Scientist: The target is the ribosomal protein S18 acetylase RimI from Commensalibacter: MSALNNIHPSTPVTVSITFLRMDHFPTYELLDLPAGYSLEKLSFVPVPLYRYLYGNVGKSCCWWMRRVLSDQYLEQLFSDPLIEVYILKDSENIISGFFELDCTLFTSINVAYFGLMPHLVGQGIGTAFFHQAIRKAWEKKPSCLRINTCNLDNPRALEIYKKAGFEPFKVETELWNIPDVLNLPIPKKYRKK

The starting binder is a nanobody: EVQLVESGGGLVQPGGSLRLSCAASGFALDFNDLIGWVRRAPGKGEELVARLLLFGGTTSYADSVKGRFTISADISKNTAYLQMNSLRVEDTAVYYCAKLRVTDGSYSDVSAYWGQGTLVTVSS

Co-folded model of the target and the binder:
Amino acid sequence: MSALNNIHPSTPVTVSITFLRMDHFPTYELLDLPAGYSLEKLSFVPVPLYRYLYGNVGKSCCWWMRRVLSDQYLEQLFSDPLIEVYILKDSENIISGFFELDCTLFTSINVAYFGLMPHLVGQGIGTAFFHQAIRKAWEKKPSCLRINTCNLDNPRALEIYKKAGFEPFKVETELWNIPDVLNLPIPKKYRKK
Amino acid sequence: EVQLVESGGGLVQPGGSLRLSCAASGFALDFNDLIGWVRRAPGKGEELVARLLLFGGTTSYADSVKGRFTISADISKNTAYLQMNSLRVEDTAVYYCAKLRVTDGSYSDVSAYWGQGTLVTVSS
């Protein structure tokens, strides 16, 4: 049983989630990665590596739901070859970001997670990296791509997705009970009293 | 065999209530599970109306049902529920229980486990 099997003290957070979709391959030319950066699709996804990626990329955005799942759950998830994880590496082979594609709904691919390691945020490579996610997803020849973002995410994310050709189509509000033990940097203004 | 079996549908007048049940078989519900209710109305696509992460009880609801529907689960009975109040004609659909893939705020996690569904008819 997971160490988080019991209810833990948590912080309620009201989250506004914007859902976006892209129905056609972009009509503009996708950017290449800057010189020195490379993209690698992981042939298998070790759970410790995934927790490193998810944990570091998602901390400032308060990604949390996969933090409370067992190692066994994550092992089963990534045993499905239609769940793809790509890592961005710099010229020194240092992991610089990742994205995850959920290809299990063959007509509609979800960009389940996308982001850069914290030290690279705001350095002008995010758009080129996101264009790689678009390129890899469209190689599967779906009818559309999907992505979502919320008020806890990087504030530039929505702008990047829209400029790339994703169009918002739905906003939903959720109440998240984020476990206090995760020690995530939840902005005070989003905490529900 | 792993399966989810829905029950509790039926005919009800507008403003009425129903409680749907989703009994898990062949596996035990636990705190790793994200349970959802999806409905299919005639001539319409699928709509995820509610989901519940069993860890911590995080829920979300489609705007069309907020304030009227409540998702819950009882792990000791290996069963999830959808309480539907203030039913409307537009709630008429076949309702399916699903085990969803866990992703932060995901819209895309369509279940690998669909039962036969249970028909809810709201007739004025």
């Amino acid at each position: 049983m997971s160490a988080l099997n019991n209810i833990h003290p948590s912080t309620p957070v009201t989250v506004s989630i914007t859902f976006l979709r892209m129905d056609h391959f972009p009509t503009y030319e996708l950017l290449d990665l800057p010189a020195g950066y490379s993209l690698e699709k992981l042939s298998f996804v070790p759970v410790p590596l995934y927790r490193y990626l998810y944990g570091n990329v998602g901390k400032s955005c308060c990604w949390w739901m996969r933090r409370v799942l067992s190692d066994q759950y994550l092992e089963q998830l990534f045993s499905d070859p239609l769940i793809e994880v790509y890592i961005l590496k710099d010229s020194e082979n240092i992991i610089s970001g990742f994205f995850e594609l959920d290809c299990t709904l063959f007509t509609s691919i979800n960009v389940a997670y996308f982001g850069l390691m914290p030290h690279l945020v705001g350095q002008g490579i995010g758009t080129a990296f996101f264009h790689q996610a678009i390129r890899k997803a469209w190689e599967k020849k779906p009818s559309c791509l999907r992505i979502n973002t919320c008020n806890l995410d990087n504030p530039r994310a929505l702008e990047i997705y829209k400029k790339a050709g994703f169009e918002p189509f739905k906003v939903e509000t959720e109440l998240w009970n984020i476990p206090d033990v995760l020690n995530l940097p939840i902005p005070k203004k989003y905490r529900k009293k | 065999e792993v399966q989810l079996v829905e029950s509790g549908g039926g005919l009800v007048q507008p403003g009425g209530s129903l409680r749907l049940s989703c009994a898990a078989s062949g596996f035990a519900l636990d705190f790793n599970d994200l349970i959802g209710w999806v409905r299919r109305a005639p001539g319409k696509g699928e709509e995820l109306v509610a989901r519940l992460l069993l860890f911590g009880g995080t829920t979300s609801y489609a705007d069309s049902v907020k304030g009227r529907f409540t998702i819950s689960a009882d792990i000791s009975k290996n069963t999830a529920y959808l309480q539907m109040n203030s039913l409307r004609v537009e709630d008429t659909a076949v309702y399916y229980c699903a085990k969803l893939r866990v992703t932060d705020g995901s819209y895309s996690d369509v279940s690998a486990y669909w039962g036969q569904g249970t028909l809810v008819t709201v007739s004025s």

Where does it sit?

Colleague: Numbering each chain sequentially, with no antibody scheme, CDR1 lies by target N5, S70 and Y73, and CDR2 covers target W64, V68 and the stretch from E174 to P179. CDR3 reaches in among target W63, M65 and Y113. Every structure and binding effect here comes from a computational prediction, not a measurement.

Scientist: What do G to T at position 57 and D to Y at position 104 do to binding?

Colleague: They weaken predicted binding drastically, leaving no reliable pose. In CDR3, D104 hydrogen-bonds to target Y54, Y113 and the backbone of W64 and M65. A bulky tyrosine probably cannot replace that carboxylate, though the CDR2 mutation at 57 may share the blame.

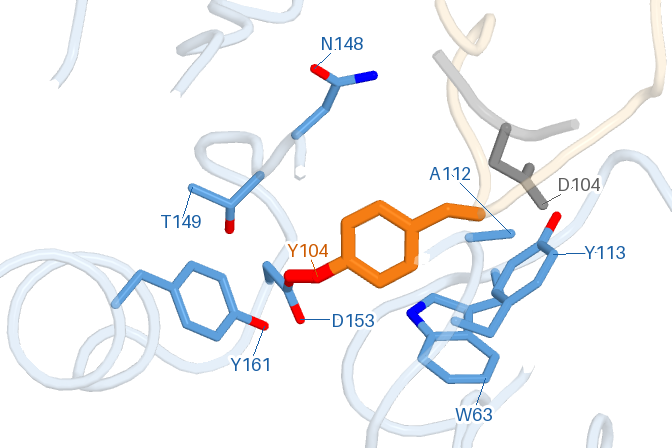
D to Y at position 104 near target W63 and Y113, with the old side chain gray, the new one orange and target residues blue. Each close-up shows one of several predicted models, with close polar atoms joined by dashes; some don't hold up in repeat predictions, and the text doesn't count them.

Scientist: I'm thinking about F to R at position 31 with T to Y at position 59. Worth it?

Colleague: Not for binding; no change is expected. CDR1's position 31 loses its packing on target N5. In CDR2, Y59 rests against target L175 and pairs with its backbone, while framework K66 loses its bond to target T173. These may cancel out, and the starting design remains the parent sequence.

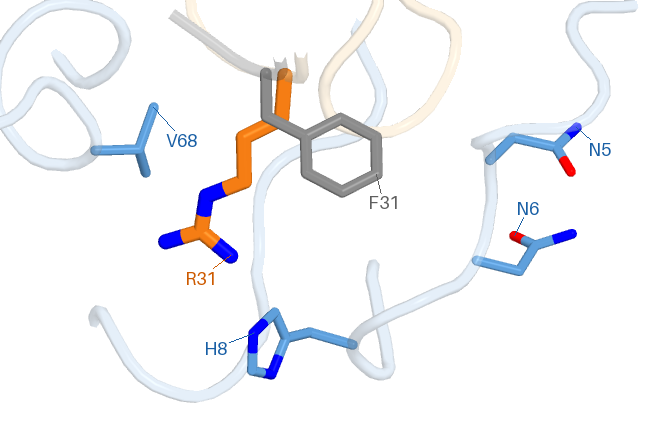
F to R at position 31, near target N5, H8 and V68.

Scientist: What happens if we go with L to F at position 53?

Colleague: Predicted binding improves. In CDR2, leucine reaches only target W64, whereas phenylalanine also meets M65, V68 and L69. The larger ring seems to fill this hydrophobic patch better, and F53 joins the parent sequence.

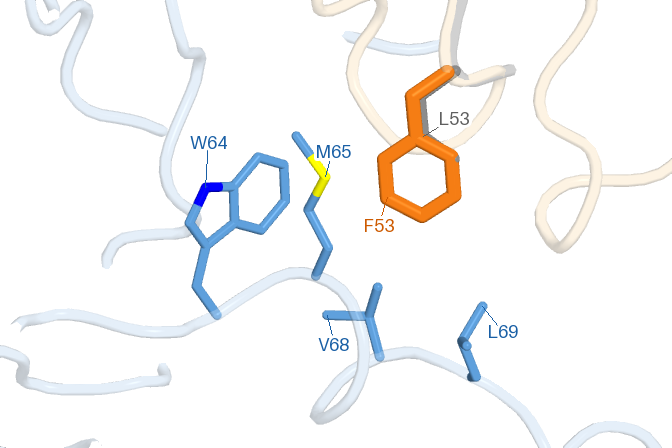
L to F at position 53, near target W64, M65, V68 and L69.

Scientist: Does N to W at position 32 weaken binding?

Colleague: Yes, it is predicted to. N32 in CDR1 hydrogen-bonds to the backbone of target S70. Tryptophan keeps the packing on target L69 and Y73 and adds M1 and S70, but that apparently cannot repay the lost bond.

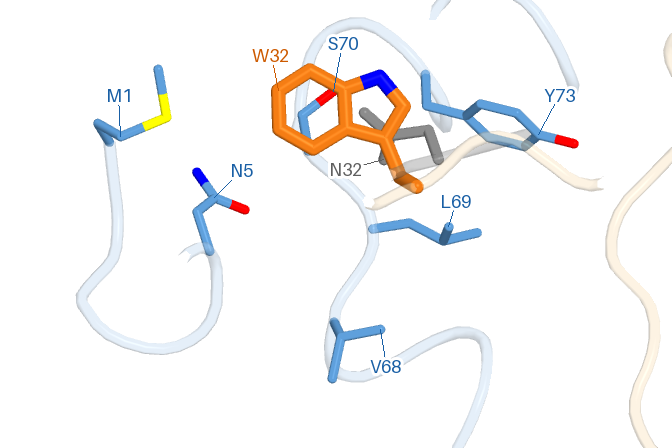
N to W at position 32, near target M1, L69, S70 and Y73.

Scientist: Any binding penalty from F to L at position 31 with T to S at position 58?

Colleague: None; it's a predicted bonus. L31 keeps target I7 but leaves L4. In CDR2, S58 retains target W176 and the bond to N177's backbone, and adds W64. Binder T59 gains a backbone bond with target L175 as binder S60 loses its bond to target E174. Both mutations enter the parent sequence, and neither can be credited alone.

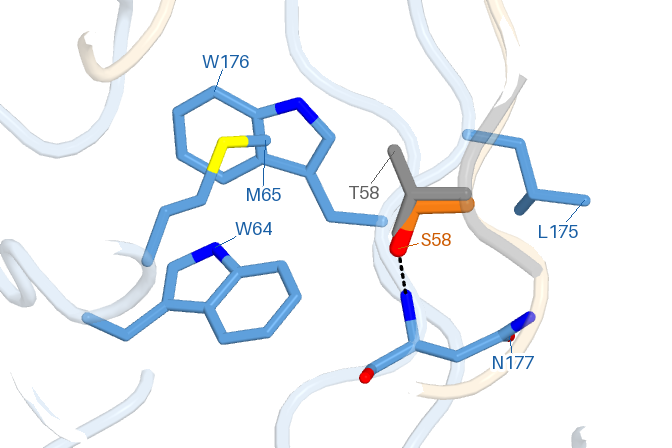
T to S at position 58, near target W64, W176 and N177.

Scientist: Can you tell me whether F to I at position 55 damages the interface?

Colleague: Yes, binding is expected to suffer. F55 in CDR2 spans target H8, V68 and P179, while isoleucine touches only V68, presumably lacking the ring's reach.

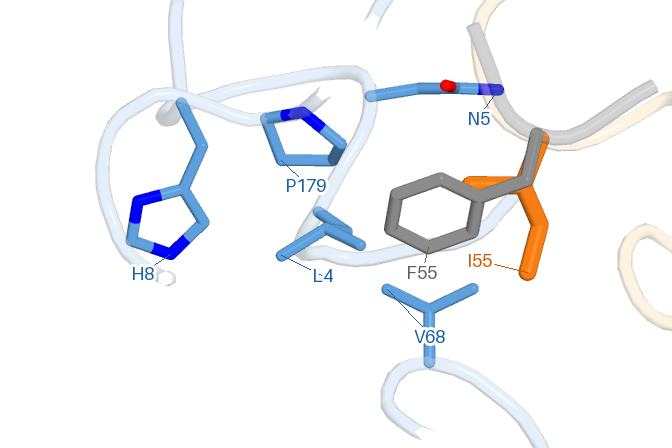
F to I at position 55, near target H8, V68 and P179.

Scientist: What do S to W at position 58 and Y to D at position 107 do?

Colleague: They weaken modelled binding. W58 trades target W64 and N177 for M65 and L175, and binder G56 and T59 lose their backbone bonds to the target. In CDR3, D107 gains a salt bridge to target K170 but drops a backbone bond to R146. Either mutation could be responsible.

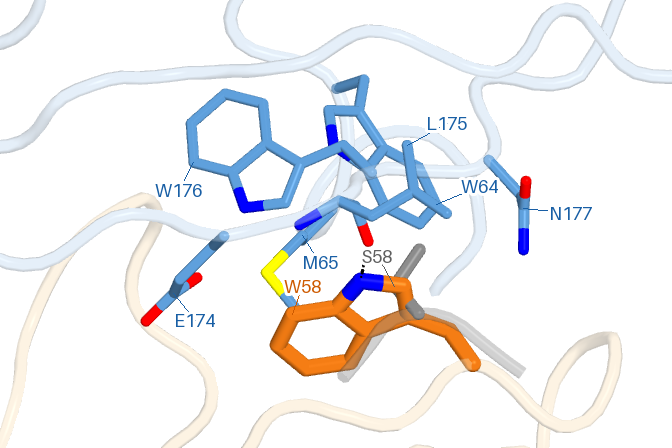
S to W at position 58, near target M65, L175 and W176.

Scientist: Is S to D at position 58 with T to H at position 59 worth it?

Colleague: Probably not; binding is predicted to fall. D58 adds a hydrogen bond to target N177, but binder positions 56 and 59 lose their backbone bonds to target N177 and L175. Placing a charge beside the target's tryptophans may also cost something.

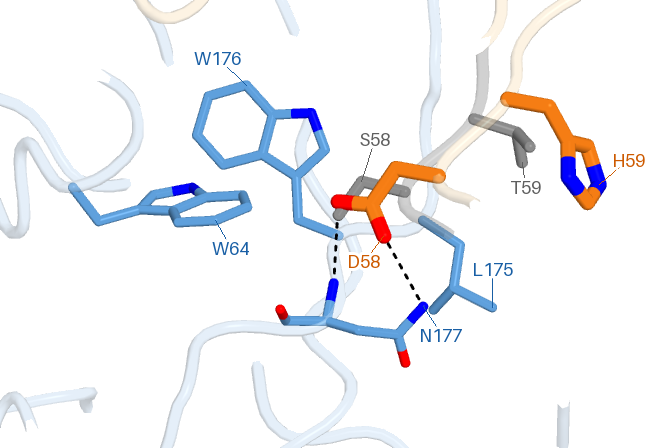
S to D at position 58 and T to H at position 59, near target W64, L175, W176 and N177.

Scientist: What happens with N to I at position 32?

Colleague: Predicted binding gets weaker. Isoleucine lies against target L69 and Y73, but its side chain cannot hydrogen-bond to S70, and binder F53 slips off target L69. As with tryptophan, the missing bond is a plausible cause.

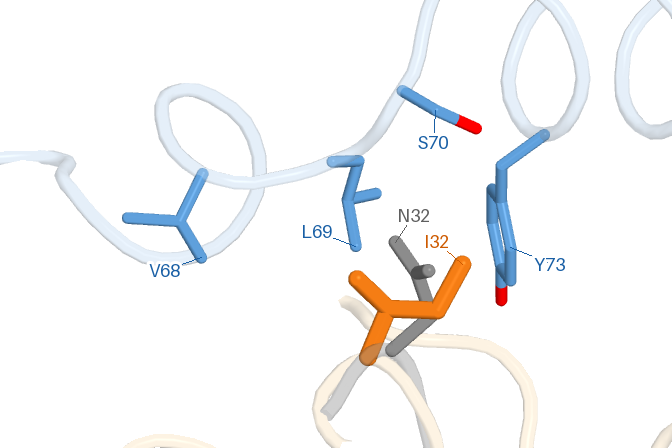
N to I at position 32, near target L69, S70 and Y73.

Scientist: Does F to I at position 53 weaken binding?

Colleague: Yes, severely in the prediction, and the nanobody can no longer be placed with confidence. The ring covers target W64, M65, V68 and L69, and a β-branched side chain may fit there poorly. Leucine does support a pose, so shape seems to matter beyond hydrophobicity.

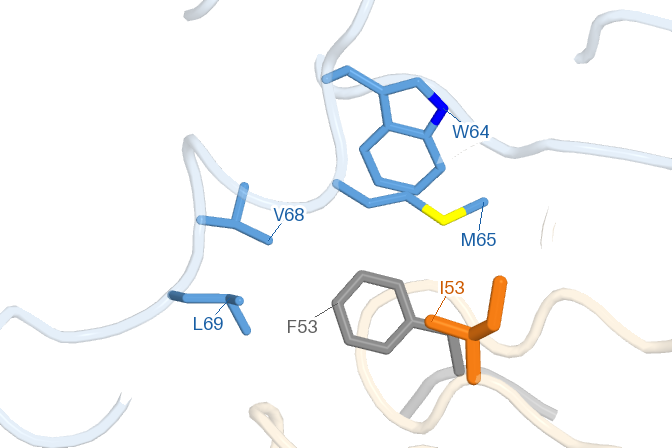
F to I at position 53, near target W64, M65, V68 and L69.

Scientist: Any penalty from S to F at position 58 with T to W at position 59?

Colleague: None predicted, and no bonus either. F58 spreads over target W64, M65, E174 and W176. Binder positions 56, 58 and 59 lose their hydrogen bonds, but binder G57 gains a backbone bond with target N177. The loop appears to find an equivalent arrangement; the parent sequence stays unchanged.

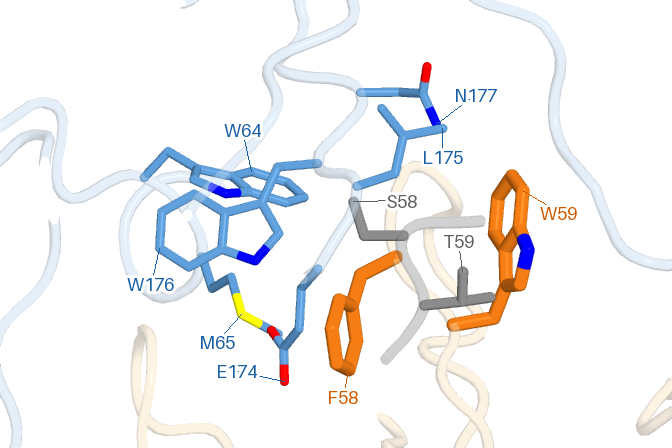
S to F at position 58 and T to W at position 59, near target W64, M65, W176 and N177.

Scientist: Would F to Y at position 55 damage the interface?

Colleague: No, predicted binding holds. Tyrosine loses target H8 but keeps V68 and P179. Set beside isoleucine, this suggests that a ring reaching P179 is what counts. The parent sequence keeps F55.

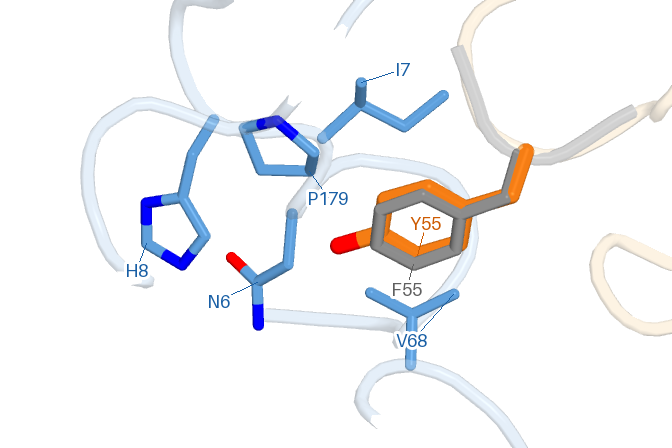
F to Y at position 55, near target H8, V68 and P179.

Scientist: What do N to K at position 32 and G to H at position 56 do?

Colleague: They greatly weaken computed binding. K32 loses target L69 and the S70 bond, touching only Y73. H56 keeps its backbone bond to target N177 and adds packing, including on H8, W64 and P179. The lost bond may matter, or CDR2 may need glycine's flexibility; this design cannot separate them.

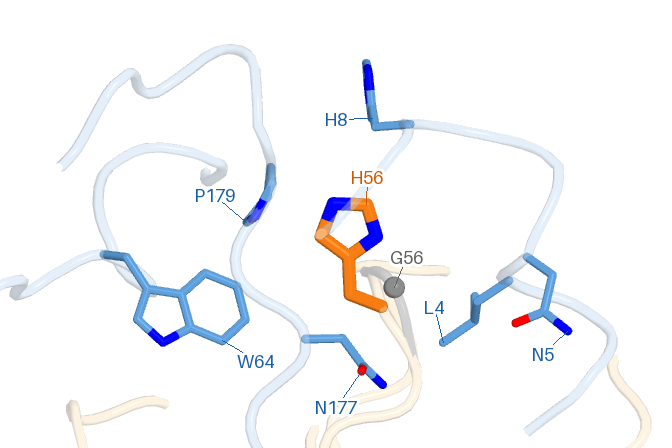
G to H at position 56, near target H8, W64, N177 and P179.

Scientist: How about T to V at position 103 with Y to F at position 107? Worth it?

Colleague: Not for binding; no change is expected, and neither is kept. In CDR3, V103 loses the hydrogen bond to target R66 but sits against A112 and Y113. F107 stays on target F19 without the backbone bond to R146. Neither hydroxyl looks essential.

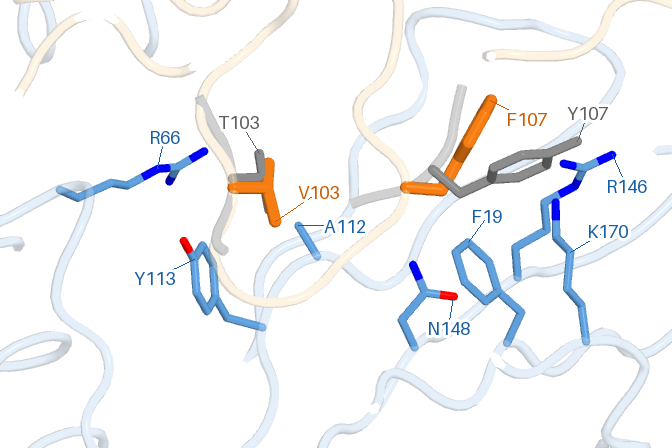
T to V at position 103 and Y to F at position 107, near target F19, R66, Y113 and R146.

Scientist: What happens if we go with D to P at position 109?

Colleague: Nothing really; predicted binding is roughly unchanged. This CDR3 position loses its salt bridge to target R146 and has no lasting contact left, so the bridge probably contributes little. D109 stays.

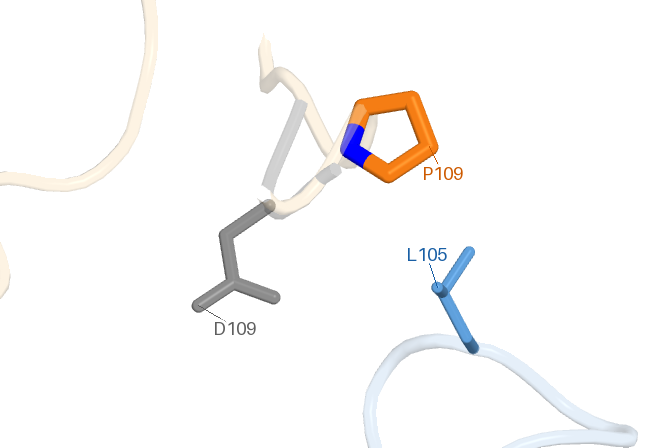
D to P at position 109 near target L105, with the old binder laid onto the new pose.

Scientist: Do Y to G at position 107 and D to F at position 109 weaken binding?

Colleague: No, modelled binding looks unaffected. G107 only grazes target F19, and F109 gives up the bridge to target R146. This end of CDR3 seems tolerant, though neither mutation is carried forward.

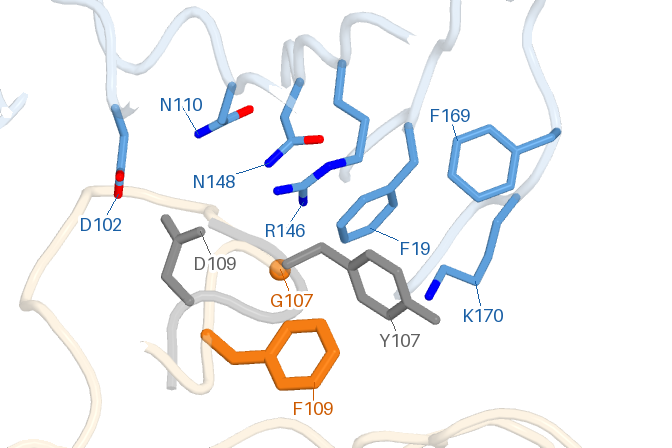
Y to G at position 107 and D to F at position 109, near target F19, R146 and N148.

Scientist: Any penalty from T to P at position 103?

Colleague: Yes, a large predicted penalty. Proline touches target M65, R66 and Y113 but loses the R66 hydrogen bond. Valine loses that too without harm, so the likelier problem is proline constraining the backbone. Consistent with that, binder D104, G105 and D109 lose polar contacts with target Y113, N148 and R146, respectively.

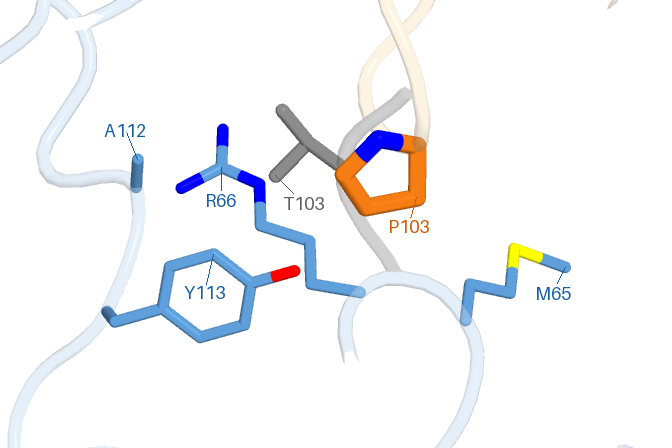
T to P at position 103, near target M65, R66 and Y113.

Scientist: Can you tell me whether N to D at position 32 with S to G at position 106 damages the interface?

Colleague: No, binding is predicted to benefit, and both are kept. D32 preserves the bond to target S70's backbone, adds one to its side chain, and packs against S70 and Y73 as well as L69. In CDR3, where serine only brushes the target, G106 makes a backbone bond to target E174. Binder Y107 gains a backbone bond to target N148, while binder T103 loses its bond to target R66. Either mutation could drive the gain.

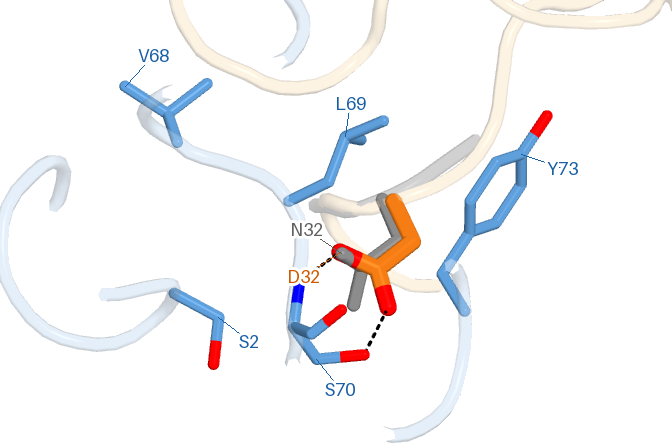
N to D at position 32, near target L69, S70 and Y73.

Scientist: Which design comes out best overall?

Colleague: That one, carrying L31, D32, F53, S58 and G106. It has a confidently modelled interface and is predicted to bind far better than the start: EVQLVESGGGLVQPGGSLRLSCAASGFALDLDDLIGWVRRAPGKGEELVARLFLFGGSTSYADSVKGRFTISADISKNTAYLQMNSLRVEDTAVYYCAKLRVTDGGYSDVSAYWGQGTLVTVSS

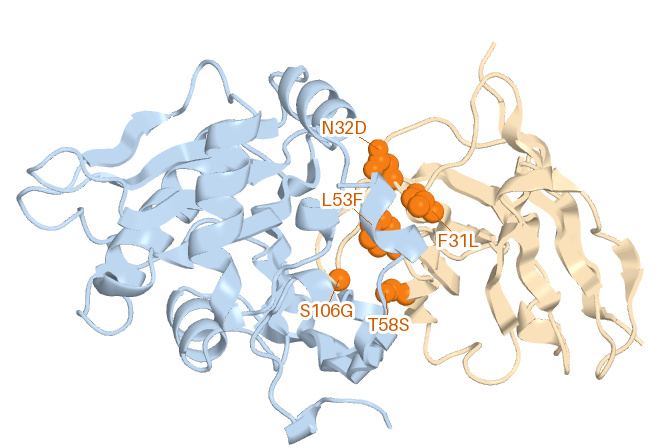
The final complex, with the target pale blue, the binder pale orange and side chains that differ from the start as orange spheres.

Scientist: So what does this target want from a binder?

Colleague: The predictions favor phenylalanine at 53 on the target's W64, M65, V68 and L69 patch, and an aromatic ring at 55 reaching target P179. At 32 they favor asparagine or aspartate, small polar residues that bond to target S70. In CDR3, the best design keeps D104's hydrogen-bond network, plus R101's salt bridge to target D102 and V102's hydrophobic packing, though those two binder positions are never varied. L31, S58 and G106 are favored only as parts of paired mutations.

The predictions argue against isoleucine at 53 or 55, hydrophobic residues at 32, proline at 103 and, less certainly, tyrosine at 104. Positions 107 and 109 look more forgiving, despite their contacts with the target.